# A minibinder against a Streptomyces PknH-like domain

The target is a PknH-like extracellular domain-containing protein from Streptomyces. The binder covers a face of strands bordered by loops, where aliphatic and aromatic side chains lie among charged ones.

Target sequence: MKARTIAAGLLIAWFGVACAAPQAQRLKDVLPGTWTQERLLKGVEPAVFEVSPKECAVLYEALGGASRSEDGQGFANASGTYLLARDVKDEGLDEVMDRAGRTCSTMRMRYDSAHIVYAVEREVGKGVVLRLTAVDDGGQQIAHMLIGVRSGSGSTRLVRVLNTEHSLTEADSAALRLALNPEIAL

Starting binder, 65 residues: MNELFRILARRTFRLAQEEGISLEEAFEIVWDELGLEDIDPKEKARFLRQILIFSPDYVIPEDED

Predicted complex (target, then binder):
């Protein structure tokens, strides 16, 4: 009787531990080893005087709101590509990004002493992923970016991938898709 | 490949944050501090645009320059 009671108690305790929820995989553990986690320097919001045309301005406004989140995980690879992943509370961000991807093909941003033009393309696939190619006044490509948005439970996953020297690779796109999964913890 | 850009961006963001000045003002100061006056003005403008593209809370590594 006492030995059976002790055995039952041990089984109950073992099942109690086994019922603990699995820990979510962390993005730093899921990304291929070619990505090194980086400590981020917090960005500085520039003074943007104009975003045109109006169907593109909502993209900037939505991203500006999302960028106020305090948390994020940053990574870089040997090709000089940077990845930033964040969870933001903007529940409408994926709809705005999807609409912008269908209606905005050229975004013009005017700063105090600079003007930047982006070609905007919607990528095929799950979630909302936009490809932005920045060009200077002479039409030279000066930056290559993917921005992805995917709704999760209680938050929205926002991922930015950027390279200033070279077009983004399929490996860069794959990393974005891994980071977009809201079930992968940051 | 991009060592100058990383140095420019890191120092420009830090200076703008520390001094409460615009990115464009900080960039000019950093450009002068690094002694880059002989570089083609078109290349200077390209670096500024790339910094502006990175600017709203984007990834810039904190590694030592």
């Amino acid at each position: 009787m006492k030995a059976r009671t002790i055995a039952a108690g041990l089984l109950i305790a073992w099942f109690g531990v086994a019922c603990a929820a699995p820990q979510a995989q962390r993005l730093k553990d899921v990304l291929p080893g070619t990505w090194t986690q980086e400590r981020l320097l917090k960005g500085v919001e520039p003074a943007v005087f104009e975003v045109s045309p109006k169907e593109c301005a909502v993209l900037y406004e939505a991203l500006g709101g999302a960028s106020r989140s305090e948390d994020g995980q940053g990574f870089a690879n040997a090709s000089g590509t940077y990845l930033l992943a964040r969870d933001v509370k903007d529940e409408g961000l994926d709809e705005v990004m999807d609409r912008a991807g269908r209606t905005c093909s050229t975004m013009r941003m005017r700063y105090d002493s600079a003007h930047i033009v982006y070609a905007v393309e919607r990528e095929v696939g799950k979630g909302v992923v936009l490809r932005l190619t920045a060009v200077d006044d002479g039409g030279q490509q000066i930056a290559h970016m993917l921005i992805g948005v995917r709704s999760g439970s209680g938050s929205t996953r926002l991922v930015r991938v950027l390279n200033t020297e070279h077009s983004l690779t399929e490996a860069d796109s794959a990393a974005l898709r891994l980071a977009l999964n809201p079930e992968i913890a940051l | 490949m991009n060592e100058l850009f990383r140095i420019l961006a890191r120092r420009t963001f830090r200076l703008a944050q520390e001094e409460g000045i615009s990115l464009e003002e900080a960039f000019e100061i950093v450009w002068d501090e690094l002694g880059l006056e002989d570089i083609d003005p078109k290349e200077k403008a390209r670096f500024l645009r790339q910094i502006l593209i990175f600017s709203p809370d984007y990834v810039i590594p904190e590694d030592e320059d």

The binder's third helix lies against target Tyr111, Ile116, Ile142 and Leu162, and a short strand after it runs near target Leu40 and Leu41. Each mutant is built on the incumbent, the best design so far, and compared with it. All structures and binding effects here are computed, not measured.

## Q17F + E24Y + R46Q + V59I

This mutant is predicted to be deleterious. Binder Val59, on the strand, sits against target Leu40, Gly74, Tyr82 and Leu84, whereas Ile59 finds no lasting contact. In the second helix, Tyr24 gives up the hydrogen bonds of Glu24 to target Ser113 and bonds to the Tyr111 backbone. Either change may contribute to the decline.

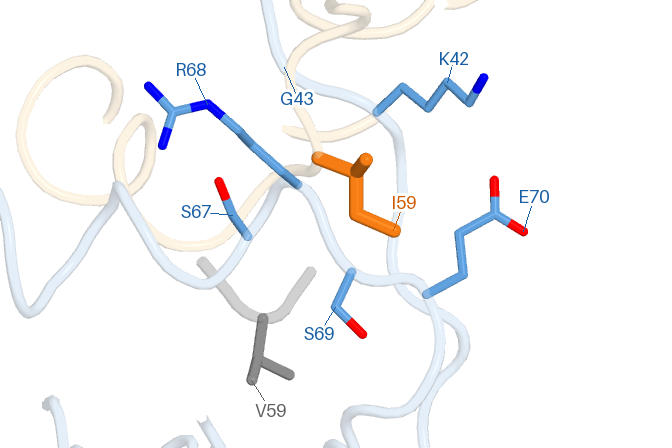
V59I near target Lys42, Gly43 and Ser67, with the old binder overlaid on the new pose, the old side chain gray, the new one orange and target residues blue. Here and below, any dashes link polar atoms that lie close in one sampled model; the description keeps to bonds found in a majority of the models.

## Q17K + V59L

The pair is predicted to be neutral, so the incumbent stays. Lys17, in the first helix, adds a hydrogen bond to the target's Lys42 backbone. Leu59 keeps target Leu40, Gly74 and Tyr82 but loses Leu84, and neighboring Ile60 gains a backbone bond to target Arg39. Leucine appears to be tolerated here.

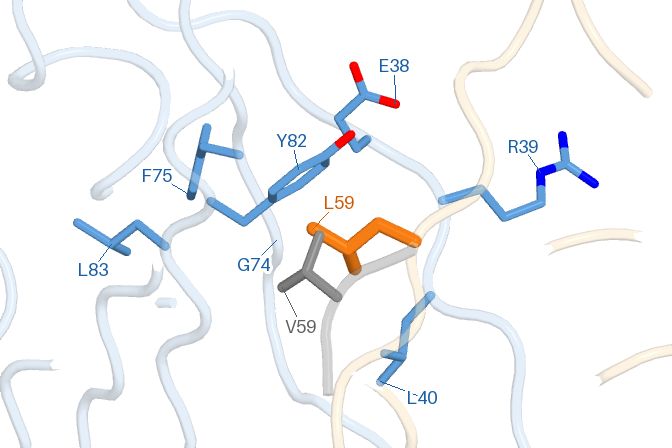
V59L with target Leu40, Gly74 and Tyr82.

## N2P + R10K + L52T + D57E

This mutant is expected to be a weaker binder. Pro2 loses the hydrogen bond from Asn2 to target Glu165, and the smaller Thr52 still meets target Tyr111. Glu57, one methylene longer than aspartate, switches its salt bridge from target Arg86 to Arg160. No single substitution can be blamed.

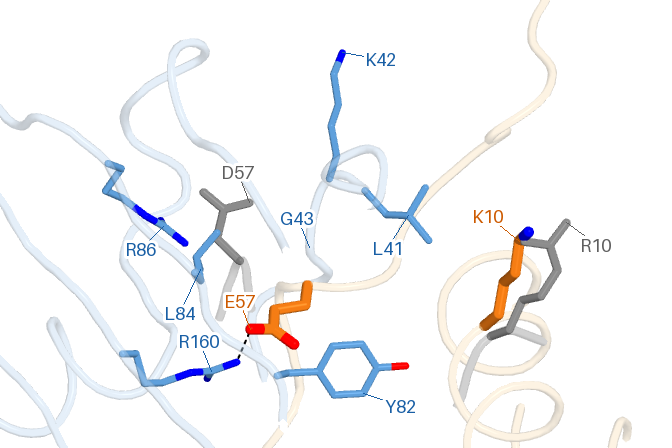
D57E and R10K with target Leu41, Arg86 and Arg160.

## E24Y + I53F + P56V + Y58H

These substitutions are computed to be highly unfavorable, and the binder can no longer be placed with confidence. In the incumbent, Ile53 nestles among target Ile116, Ile142 and Ala143, while Tyr58 rests on target Met145 and Arg160. A phenyl ring may fit the first site poorly, though there are no reliable new contacts to check.

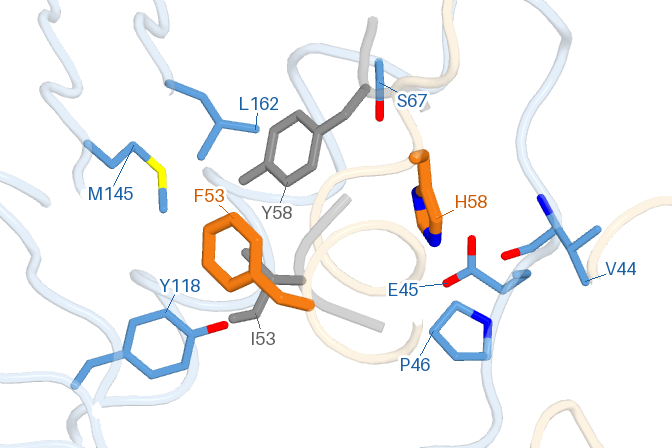
Y58H and I53F with target Val44, Tyr118, Met145 and Leu162.

## L23A + E24N + L52M + Y58E

The mutant comes out far behind in the prediction, with its position on the target uncertain. Ala23 removes most of the side chain that covers target Val44 and Pro46, and Glu58 puts a charge in place of the ring against target Met145. Lost hydrophobic surface is a plausible cause.

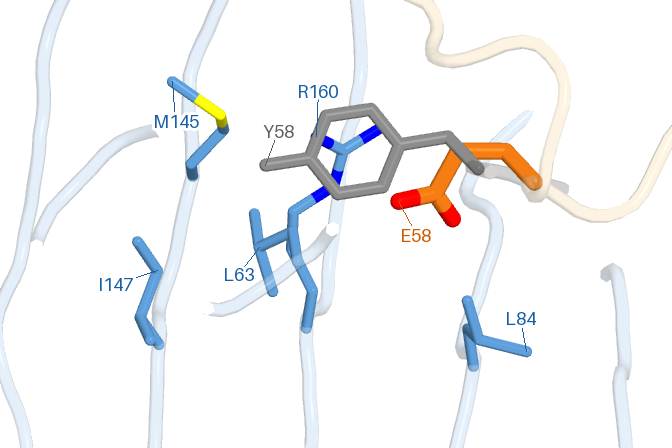
Y58E with target Leu84, Met145 and Arg160.

## F5Y + L23Y + E24Q + I53V

A much weaker binder is expected, and no dependable complex emerges. Val53 shortens the side chain facing target Ile116 and Ile142, while Tyr23 brings a bulky ring where leucine meets target Val44 and Pro46. These sites may be sensitive to shape, but neither is tested alone.

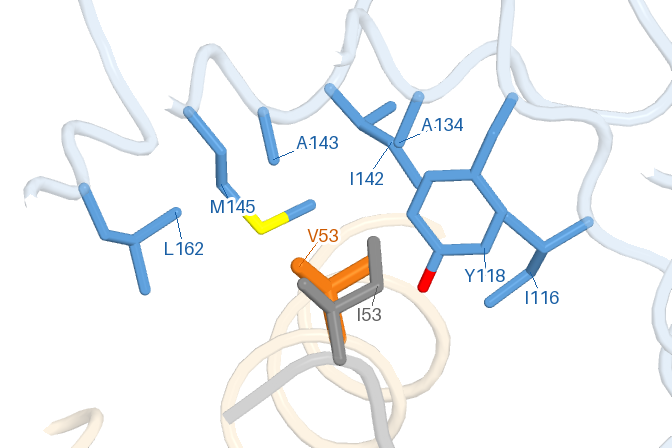
I53V with target Ile116, Ile142 and Ala143.

## N2I + L52F + I53D + Y58F

This set is predicted to be strongly deleterious and gives no trustworthy binding mode. Asp53 is the chief suspect, since burying a carboxylate among target Ile116, Ile142 and Ala143 would mean stripping its water without compensation. That inference does not clear the accompanying substitutions.

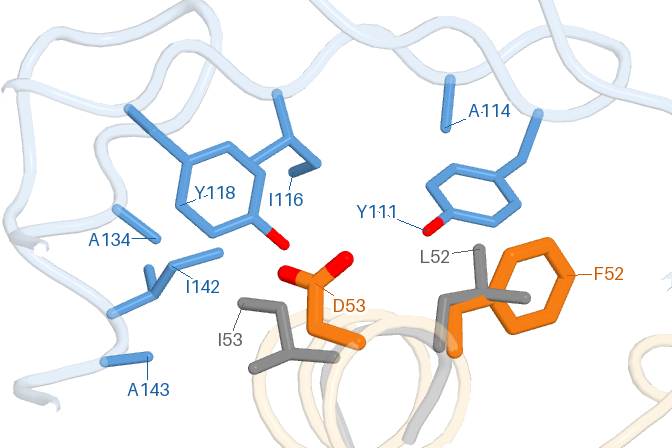
I53D and L52F with target Tyr111, Ile116 and Ile142.

## F13Y + E24D + R49Y + I53L

The mutant comes out behind in the prediction. Tyr49, in the third helix, lies against target Tyr111 and Ile116 but cannot replace the salt bridge from Arg49 to target Asp137. Leu53 leaves the isoleucine's usual partners for target Tyr118. The whole binder shifts, and its Arg6 loses a hydrogen bond to target Tyr82.

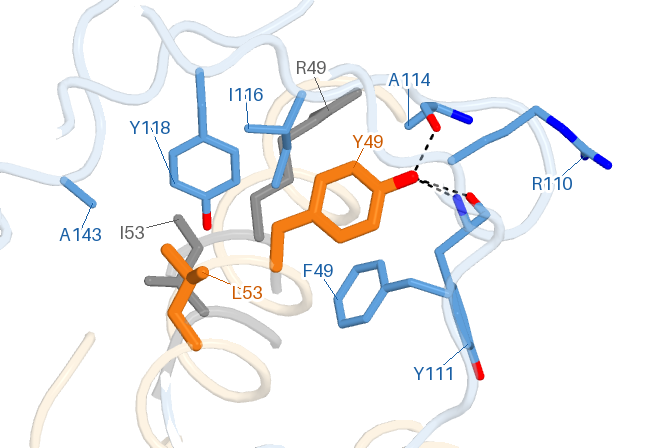
R49Y and I53L with target Tyr111, Ile116 and Tyr118.

## L52Y + S55G + V59L + I60V

This combination is predicted to be beneficial and becomes the incumbent. Leu52 reaches only target Tyr111, but Tyr52 extends to Ala114 and hydrogen-bonds to Asp112, suggesting that this partly polar loop suits a ring with a hydroxyl. Gly55 loses the serine's backbone bond to target Val44, while Val60 pairs with the target's Arg39 backbone. That pairing also appears in the neutral mutant containing V59L, so Tyr52 is a plausible, though unisolated, source of the gain.

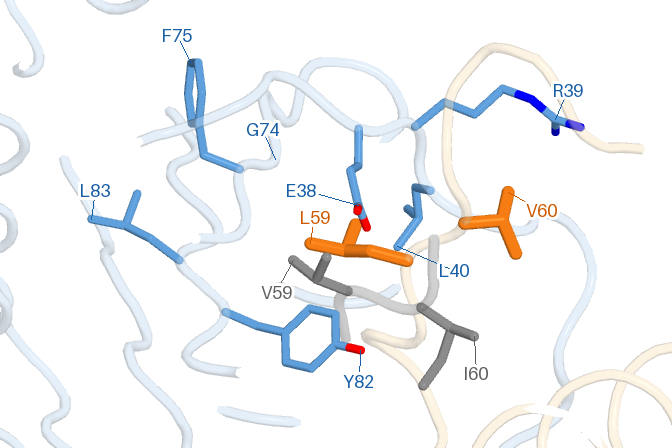
V59L and I60V with target Arg39, Leu40 and Tyr82.

## G55Q + E64S

The prediction is essentially unchanged, and neither substitution is kept. In the loop after the third helix, Gln55 bonds to the backbone of target Val44, which glycine only grazes. In the tail, Ser64 loses the backbone bond from Glu64 to target Arg39. The effects may cancel, or both may be small.

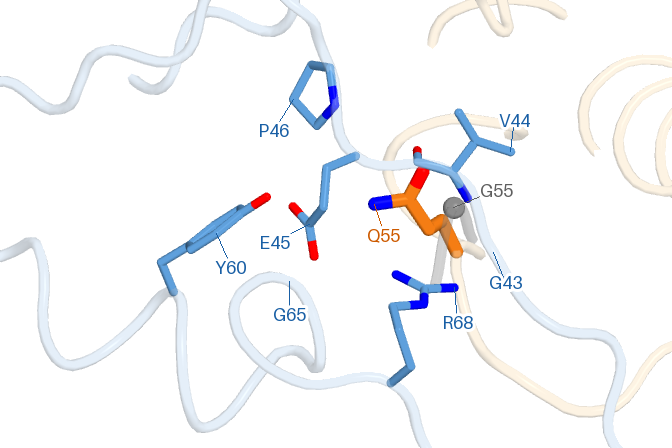
G55Q with target Gly43, Val44 and Glu45.

## F54M + P56G

This mutant is expected to be a stronger binder and takes over as the incumbent. Met54 retains the phenylalanine's contacts with target Tyr82 and Leu162, drops Thr164, and adds a backbone hydrogen bond to Arg160. Gly56, which has the amide hydrogen that proline lacks, pairs with the target's Gly43 backbone. Binder Met1 also settles onto target Tyr82 and Leu162 and bonds to the Gly80 backbone. Greater flexibility may allow this fit, which evidently outweighs the lost bond from Tyr52 to target Asp112.

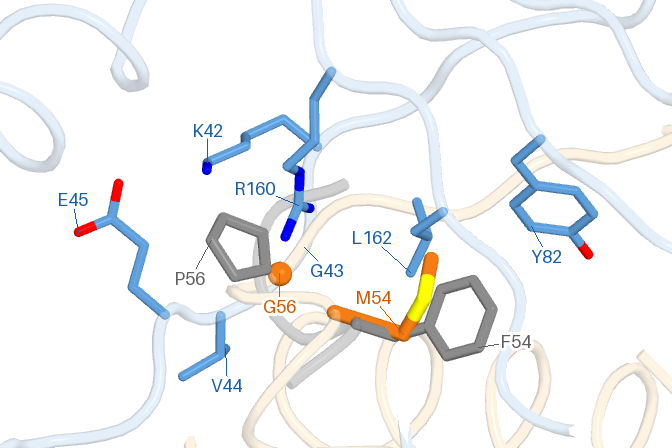
P56G and F54M with target Gly43, Tyr82, Arg160 and Leu162.

## F13V + R14F + D57F + Y58W

The changes are computed to be very unfavorable. Asp57 now bridges target Arg86 and Arg160, and Phe57 forfeits those charge pairs. Tyr58 now lies on target Leu41 and bonds to its backbone, but Trp58 hardly reaches it. Phe14 removes a positive charge near target Arg39, apparently too little compensation for a disrupted strand.

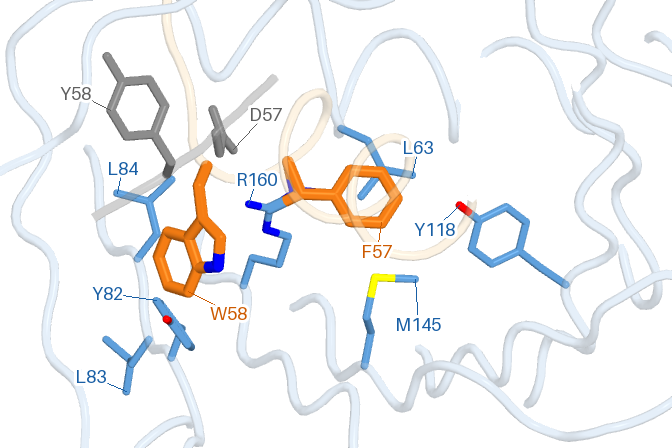
D57F and Y58W with target Tyr82, Leu84 and Arg160, the old binder overlaid on the new pose.

## Y52H + M54F + G56Y + L59V

This mutant falls far behind in the prediction. His52 keeps only target Tyr111, losing the tyrosine's contacts with Pro46, Ser113 and Ala114. Tyr56 preserves the bond to target Gly43 and adds packing around Glu45 and Tyr60. The restored Phe54 meets target Thr164 again while binder Met1 loses it and Leu162, so the two side chains may compete for space.

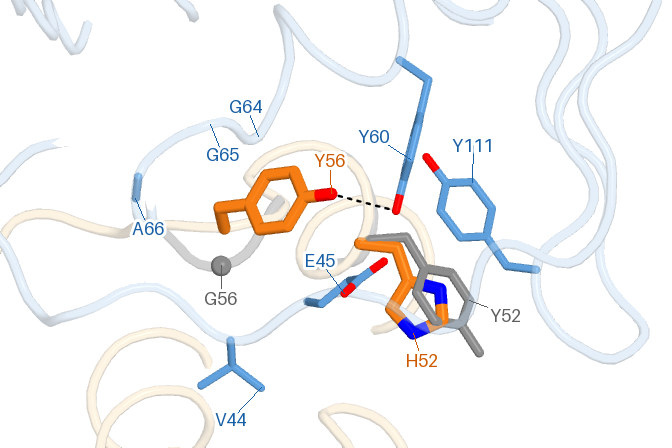
G56Y and Y52H with target Glu45, Tyr60 and Tyr111.

## F5H + E24H + Y58K + V60H

These substitutions are predicted to be severely deleterious. Lys58 and His60 lose the backbone bonds to target Leu41 and Arg39, along with the packing on Leu41, suggesting that the strand peels away. His24 removes a negative charge beside target Asp112 without rescuing the design.

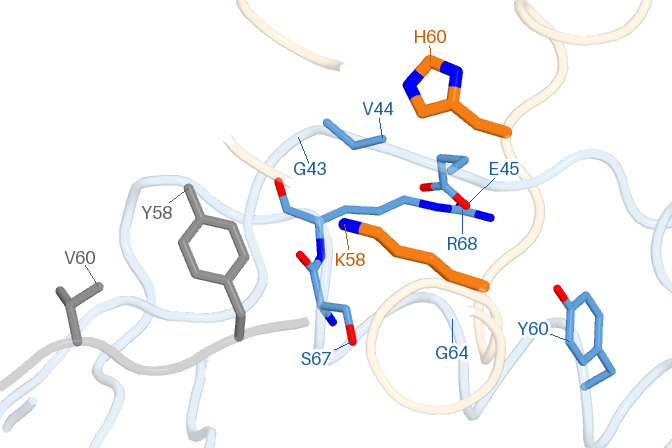
Y58K and V60H with target Gly43, Val44 and Glu45, the old binder overlaid on the new pose.

## F13W + E24K + G55W + G56N

This mutant is expected to be a far weaker binder. Trp13 and Trp55 both add packing around target Val44, but Asn56 loses the glycine's backbone bond to target Gly43, and binder Met1 comes off Gly80 and Leu162. Lys24 forms no salt bridge with target Asp112. The added bulk may distort the turn into the strand.

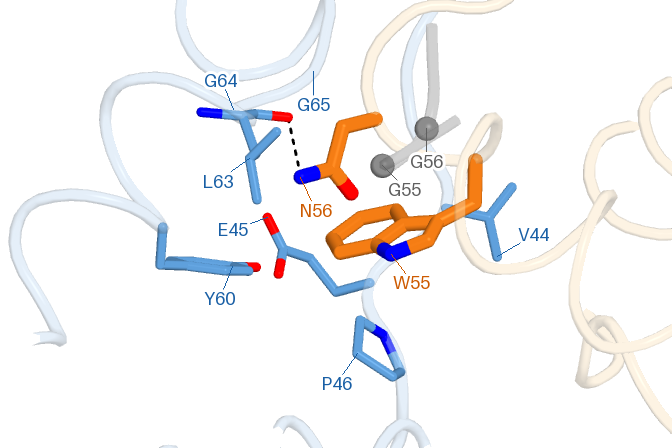
G56N and G55W with target Val44, Glu45, Pro46 and Tyr60.

## What the predictions favor

The best design carries L52Y + F54M + S55G + P56G + V59L + I60V. It is predicted to bind far better than the start, with a confidently modelled interface.

Final binder: MNELFRILARRTFRLAQEEGISLEEAFEIVWDELGLEDIDPKEKARFLRQIYIMGGDYLVPEDED

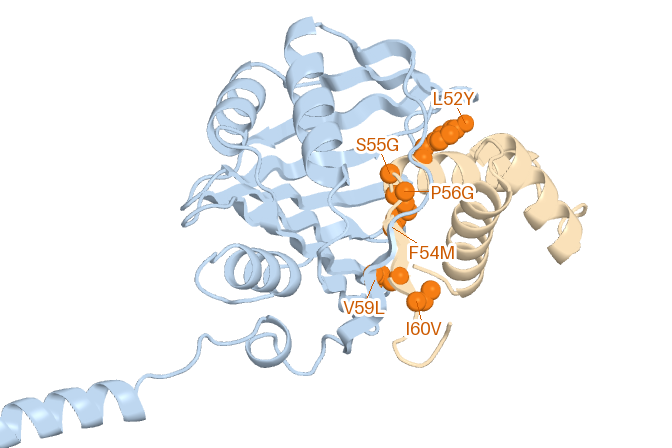
The whole final complex, with the target pale blue, the binder pale orange and side chains that differ from the start as orange spheres.

The predictions favor a hydrophobic center on the third helix: Ile53 among target Ile116, Tyr118, Ile142, Ala143 and Met145, and Met54 alongside Met1 on target Tyr82 and Leu162. Next to it, Tyr52 covers the target's Tyr111 to Ala114 segment, and a positive Arg49 pairs with target Asp137.

They also favor a flexible, glycine-containing turn into a strand whose backbone pairs with the target's, through Gly56 to Gly43, Tyr58 to Leu41 and Val60 to Arg39. Position 57 suits an aspartate between target Arg86 and Arg160, and position 59 a leucine or valine against target Leu40 and Tyr82.

Avoid replacing Ile53 or Tyr58, removing the charges at 49 and 57, or loading the turn with large rings. Every mutant that does so is predicted to be worse, as is every one that alters Glu24, despite its like-charged target neighbor Asp112. Because substitutions always come in groups, these preferences remain inferences.